Scientist: How does a nanobody grip a site that mixes charged and hydrophobic helix side chains with a glycine-rich tail? The target is a winged helix-turn-helix domain-containing protein from Pasteurellaceae.

Target sequence: MNTIKDTSTATQRQEIIKALRLGSKSTIQFREEMGICSPAPRVKELRERGFDISTSYRQETDTAGVKHRIGVYTLIAEPETKGIGGK

Starting nanobody: QVKLEESGGGLVQAGGSLRLSCAASGSTSSIYLVGWFRQAPGKEREFVADIVLGTDKTYYADSVKGRFTIYRDNYKNTVYLQMNSLKPEDTAVYYCNAEDLLTLEAYWGQGTQVTVSS

Predicted complex (target, then binder):
């Protein structure tokens, strides 16, 4: 029996935080650079747990000249820490 | 370094109750999230519940909503999982998990067995 060492959604949340601490990241960057194909559900989970993450948009034009609206995530604030036995 | 010690597991009849405890020691001041996961034989470890320490907001897996309650002790570094209306499908090893906000490290306890007989 193998114990699963990587709970993939939790690992993705941690990697998202690490990346966003270094700067804003687009949905494309999450997919292509980090292998996180669907960052939105993970970001929702992070927001629920006290991370203030904004979504903004930028336009990109593809090789056919079609404009696309690309989501960009930015970490604005992180939750407070107070230890397990705090008020 | 954070050490987590689970207790409170055991054998219980279906419909019964147990309370699990997760006692933490060490450098806990930057822990922001504590939760419980469980793993039945031959299955993946699955999320059960967690509590955000800054706000005391709680989140539950759909399979346990309304039956399980996570809460913390104001005097101790301890988080509890009250498990009511237990079913045989709740049989698993229950693991406490804590996440450190500064390091993004996750800490795990050794687990406590919960067995629910029909």
């Amino acid at each position: 029996m193998n114990t699963i060492k990587d709970t993939s959604t939790a690992t993705q949340r941690q990697e998202i935080i690490k990346a966003l601490r270094l700067g804003s990241k687009s949905t494309i960057q999450f997919r292509e650079e980090m292998g996180i194909c669907s960052p939105a559900p993970r970001v929702k989970e992070l927001r629920e747990r006290g991370f203030d993450i904004s979504t903004s948009y930028r336009q990109e034009t593809d090789t056919a000249g079609v404009k696309h609206r690309i989501g960009v995530y930015t970490l604005i604030a992180e939750p407070e820490t107070k230890g397990i036995g705090g008020k | 370094q954070v050490k987590l010690e689970e207790s409170g597991g055991g054998l219980v009849q279906a419909g019964g109750s147990l309370r699990l405890s997760c006692a933490a020691s060490g450098s806990t001041s930057s822990i922001y999230l504590v939760g419980w996961f469980r793993q039945a034989p031959g299955k993946e470890r699955e999320f059960v519940a967690d509590i955000v320490l800054g706000t005391d907001k709680t989140y539950y897996a759909d399979s346990v909503k309304g039956r399980f309650t996570i809460y913390r002790d104001n005097y101790k570094n301890t988080v509890y999982l009250q498990m009511n209306s237990l079913k045989p499908e709740d049989t698993a090893v229950y693991y406490c998990n804590a996440e450190d906000l500064l390091t993004l490290e996750a800490y795990w306890g050794q687990g406590t067995q919960v067995t629910v007989s029909s």

Colleague: It has to balance packing, charge pairing and backbone hydrogen bonds. The structures and the effect of each substitution are inferred by computer prediction, not measured. Numbering is sequential along each chain, with no antibody scheme. Each candidate is made from and compared with the best design so far, the template.

Scientist: What does Leu53→Tyr do in the binder's CDR2?

Colleague: It is predicted to impair binding. Either side chain rests on target Gly83 and Ile84, but binder Arg72 loses its hydrogen bonds to the backbone of target Ile84 and Gly86. The larger ring may displace the tail.

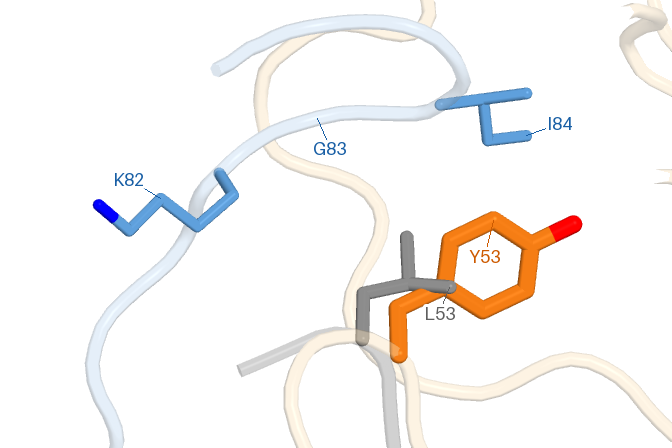
Leu53→Tyr, with the old side chain gray, the new one orange, and target Lys82, Gly83 and Ile84 blue. The close-ups each come from a single predicted structure, whose polar contacts are dashed; the text goes by what most predictions agree on, which may be fewer bonds.

Scientist: And Ser29→Glu in CDR1?

Colleague: Predicted binding is essentially unchanged, so serine stays. A marginal contact with target Gly83 becomes a hydrogen bond between backbones, while binder Glu44 comes near the like charge of target Asp6.

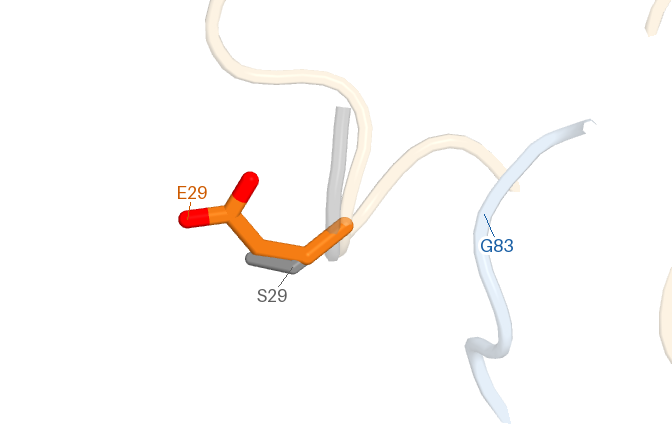
Ser29→Glu beside target Gly83.

Scientist: What about Leu53→Met + Leu101→Tyr, in CDR2 and CDR3?

Colleague: The modelled interaction gets weaker. Methionine preserves leucine's contacts. Tyr101 still reaches target Arg21 and Thr81 but leaves Phe51 and Pro79. That lost hydrophobic packing may matter, though neither substitution is isolated.

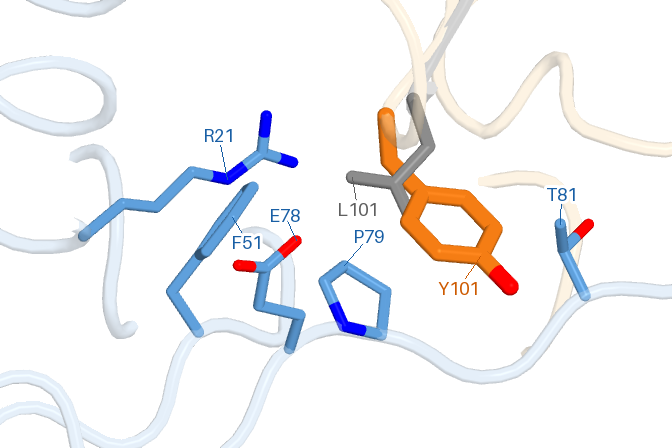
Leu101→Tyr near target Arg21, Phe51, Pro79 and Thr81.

Scientist: And Leu101→Phe + Ala106→Leu, both in CDR3?

Colleague: This pair is predicted to impair binding. In the template, Leu101 lies against target Phe51, Pro79 and Thr81, while Ala106 grazes target Gln14. The candidate cannot be placed reliably, so contacts cannot explain the result.

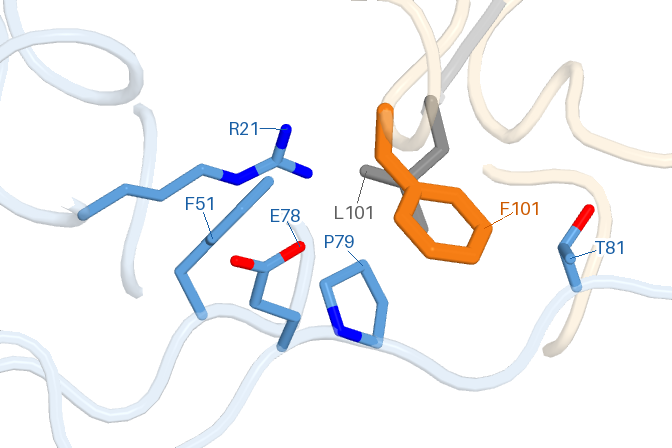
Leu101→Phe near target Arg21, Phe51, Pro79 and Thr81.

Scientist: How does Leu104→Asp fare in CDR3?

Colleague: It weakens the modelled interaction. Leucine covers Ile17, Lys18 and Arg21 on a target helix. Aspartate's placement is uncertain, but this patch may favor hydrophobic packing despite its positive charges, since lysine and arginine have long hydrocarbon stems.

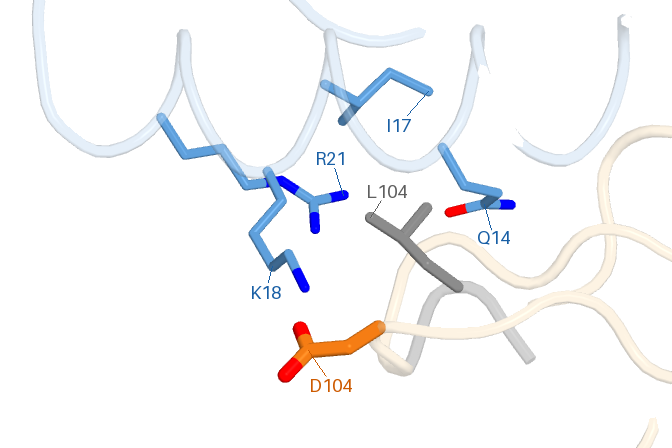
Leu104→Asp beside target Gln14, Ile17, Lys18 and Arg21.

Scientist: What about Leu102→Tyr in the same loop?

Colleague: It is predicted to improve binding and becomes the template. A glancing contact with target Arg21 becomes a hydrogen bond from residue 102's backbone. Binder Thr28 also gains packing on target Ile84, and binder Ile31 a backbone hydrogen bond to target Thr81, though some other tail contacts disappear. The ring may act indirectly, through loop shape.

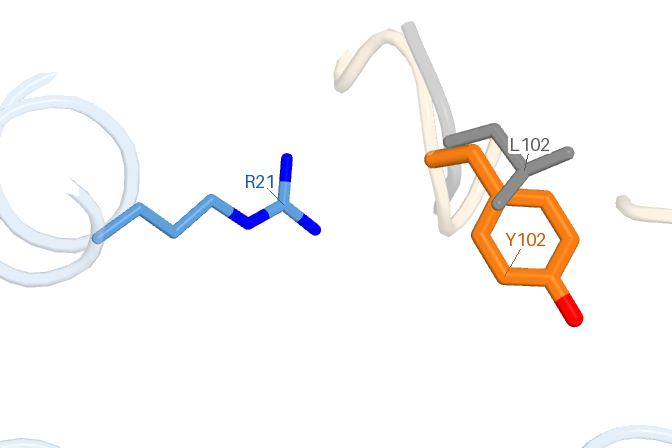
Leu102→Tyr beside target Arg21.

Scientist: And Asp56→Tyr in CDR2?

Colleague: The modelled interaction gets much weaker. Aspartate forms a salt bridge with target Lys82, whereas neutral tyrosine finds no lasting partner. The new contacts of binder Thr28 and Ile31 vanish too, suggesting that the charge pair helps position the tail.

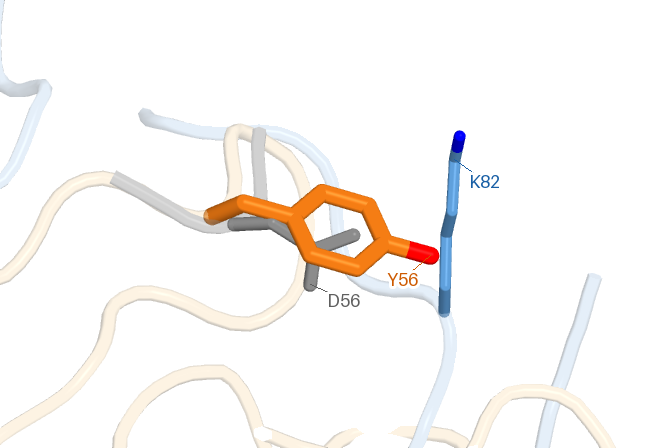
Asp56→Tyr beside target Lys82.

Scientist: What happens with Tyr32→Trp in CDR1?

Colleague: The modelled interaction gets stronger, so Trp32 joins Tyr102 in the template. Tyrosine touches target Phe51 and Thr81; tryptophan adds Arg49 and Pro79, although binder Leu101 gives up its Phe51 contact. The broader ring plausibly bridges helix and tail better.

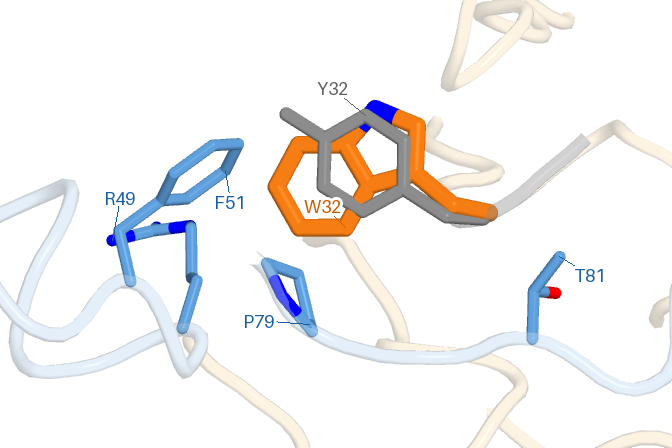
Tyr32→Trp among target Arg49, Phe51, Pro79 and Thr81.

Scientist: And Thr28→Pro + Val34→Ile, also in CDR1?

Colleague: Together they are predicted to impair binding severely. Both original residues contact target Ile84. Isoleucine still does, but proline only brushes target Gly83, and binder Ile31 and Trp32 let go of target Thr81. Proline's rigidity or isoleucine's extra bulk could be reshaping the loop.

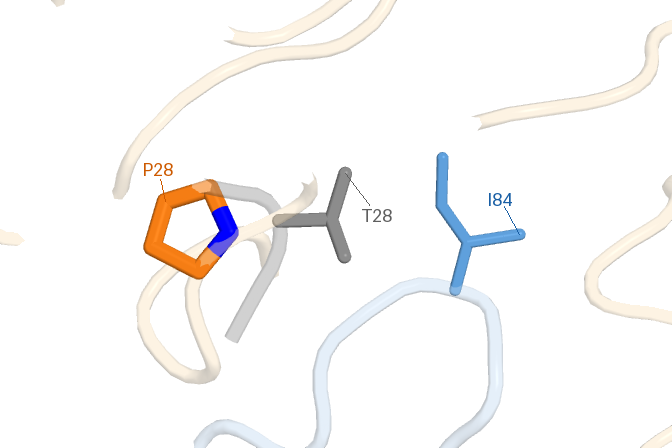
Thr28→Pro beside target Ile84.

Scientist: What does Leu104→Trp do?

Colleague: It greatly weakens the modelled interaction. Tryptophan keeps the backbone hydrogen bond to target Gln14 and the contact with Ile17, but trades packing on Lys18 and Arg21 for Gln14 and Phe51. Several CDR1 contacts with the tail also go, so the bulky ring may shift the binder.

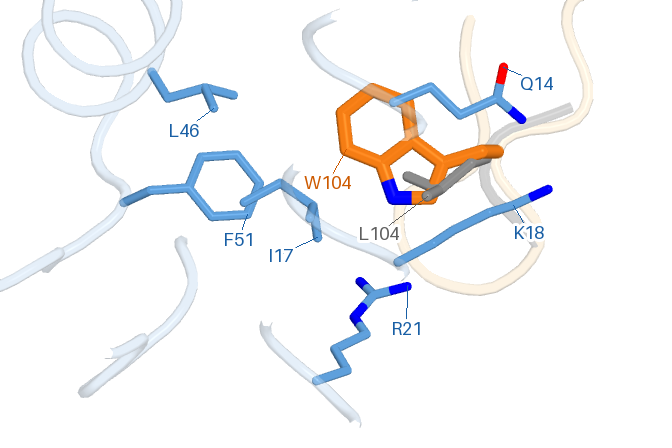
Leu104→Trp among target Gln14, Ile17, Lys18, Arg21 and Phe51.

Scientist: And Ile31→Gln + Leu104→Tyr, in CDR1 and CDR3?

Colleague: Predicted binding is sharply impaired. The pair replaces aliphatic side chains lying on target Ile84 and on the helix around Ile17, respectively. No dependable arrangement emerges, and the two effects cannot be separated.

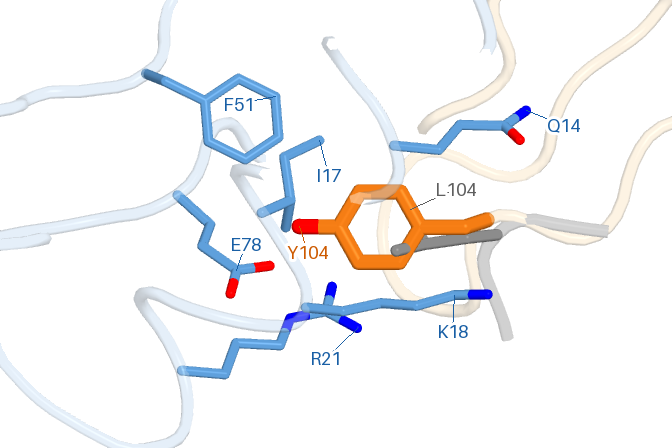
Leu104→Tyr laid onto the template's pose, near target Gln14, Ile17, Lys18 and Arg21.

Scientist: How about Tyr59→Asn in CDR2?

Colleague: The modelled interaction holds about steady, and the template stays. Tyrosine lies against target Glu48 and Arg49 and hydrogen-bonds to the Glu48 backbone. Asparagine retains only the Arg49 packing, suggesting that the bond is dispensable.

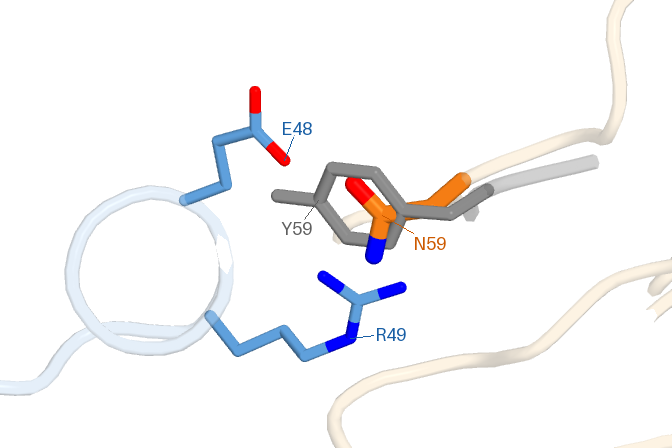
Tyr59→Asn beside target Glu48 and Arg49.

Scientist: And Tyr102→Glu?

Colleague: It is predicted to impair binding greatly. Despite its complementary charge, glutamate hardly reaches target Arg21, and the backbone hydrogen bond is lost. Several CDR1 contacts with the tail go too. A new salt bridge from binder Glu99 to target Arg13 apparently cannot compensate.

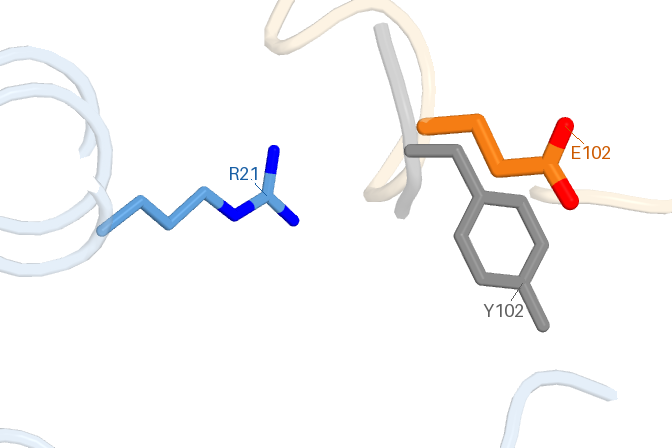
Tyr102→Glu beside target Arg21.

Scientist: What of Ile31→Glu + Val52→Tyr, in CDR1 and CDR2?

Colleague: The modelled interaction becomes far weaker. In the template, isoleucine rests on target Ile84 and valine on target Arg49. Charge beside a hydrophobic residue or crowding by the ring could be responsible, but the candidate's geometry is too uncertain to tell.

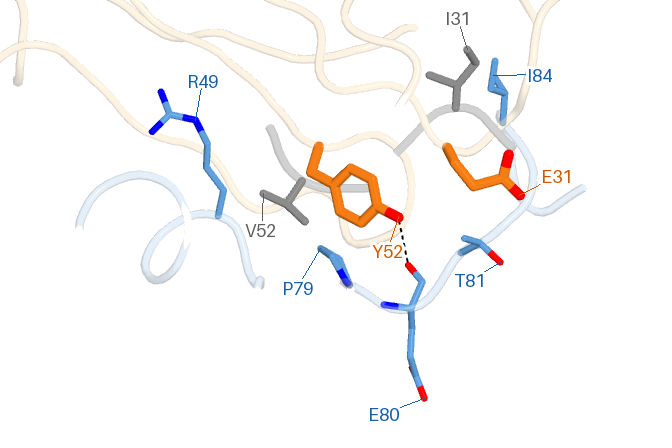
Ile31→Glu + Val52→Tyr near target Arg49, Pro79, Thr81 and Ile84.

Scientist: And Leu53→Gln?

Colleague: Predicted binding is about the same, so leucine remains. Glutamine also lies along target Gly83 and Ile84, so polarity seems tolerated here. Binder Arg72 loses a hydrogen bond to target Gly83 but escapes the like charge of target Lys82.

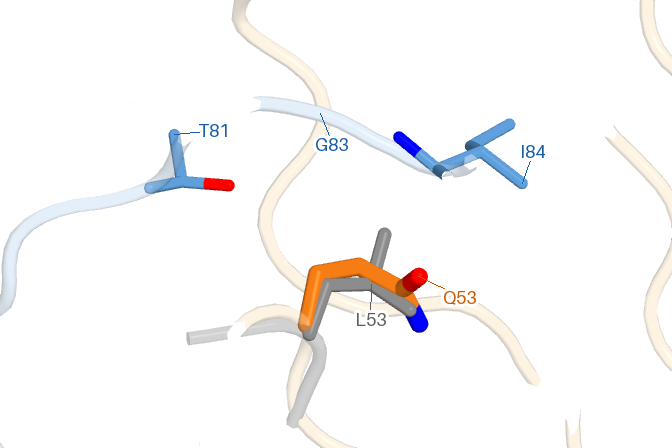
Leu53→Gln beside target Thr81, Gly83 and Ile84.

Scientist: What about Leu53→Ser + Tyr102→Asp?

Colleague: That weakens the modelled interaction. Serine leaves target Gly83 and Ile84 for Lys82, bonding to its backbone. Aspartate loses the hydrogen bond to target Arg21, echoing glutamate at that position, though either substitution could contribute.

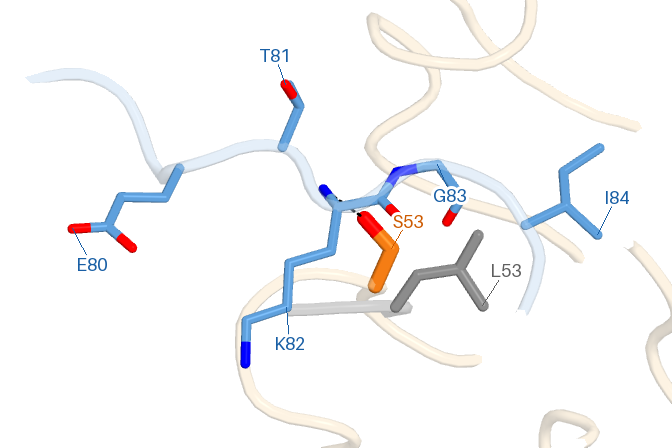
Leu53→Ser beside target Lys82, Gly83 and Ile84.

Scientist: And Tyr59→Leu + Ala106→Val?

Colleague: The pair is predicted to improve binding and is kept. Leucine preserves the packing on target Glu48 and Arg49 without tyrosine's hydrogen bond. Valine, like alanine, only skims target Gln14. Binder Glu99 gains a hydrogen bond to that glutamine, while binder Leu104 leaves target Arg21. The new bond may help, but neither substitution can be credited alone.

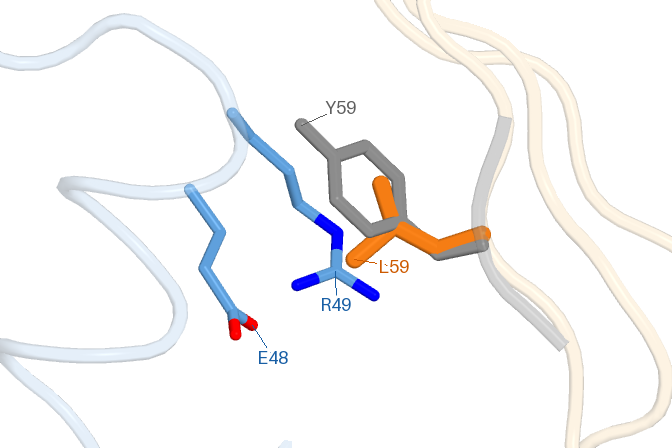
Tyr59→Leu beside target Glu48 and Arg49.

Scientist: Which design is best overall?

Colleague: That candidate, carrying Tyr32→Trp + Tyr59→Leu + Leu102→Tyr + Ala106→Val. Its predicted binding is far stronger than the starting nanobody's, and its interface is modelled with confidence.

Final sequence: QVKLEESGGGLVQAGGSLRLSCAASGSTSSIWLVGWFRQAPGKEREFVADIVLGTDKTLYADSVKGRFTIYRDNYKNTVYLQMNSLKPEDTAVYYCNAEDLYTLEVYWGQGTQVTVSS

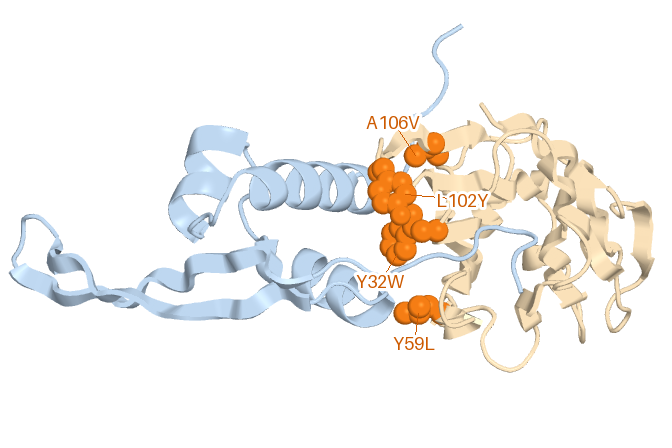
The final complex, with the target pale blue, the binder pale orange and the substituted side chains as orange spheres.

Scientist: So what does this target want from a binder?

Colleague: The predictions favor a broad aromatic at binder position 32, spanning target Arg49, Phe51, Pro79 and Thr81. Binder Asp50 pairs with that arginine, while Leu33, Val52 and Leu59 pack around it. Target Ile84 sits among binder Thr28, Ile31, Val34 and Leu53, and framework Arg72 and Asn77 hydrogen-bond to the tail's backbone. In CDR3, the predictions favor Leu101 and Tyr102, whose backbones bond to target Arg21, and leucine at 104 against the helix.

They disfavor glutamate at binder position 102, aspartate or tryptophan at 104, and tyrosine at 53 or 56. Proline at 28, polar residues at 31 and aromatics at 52 or 101 are suspect too, though they appear only in paired substitutions. Even beside the target's positive charges, preserving packing and backbone hydrogen bonds is expected to serve better than adding an acid.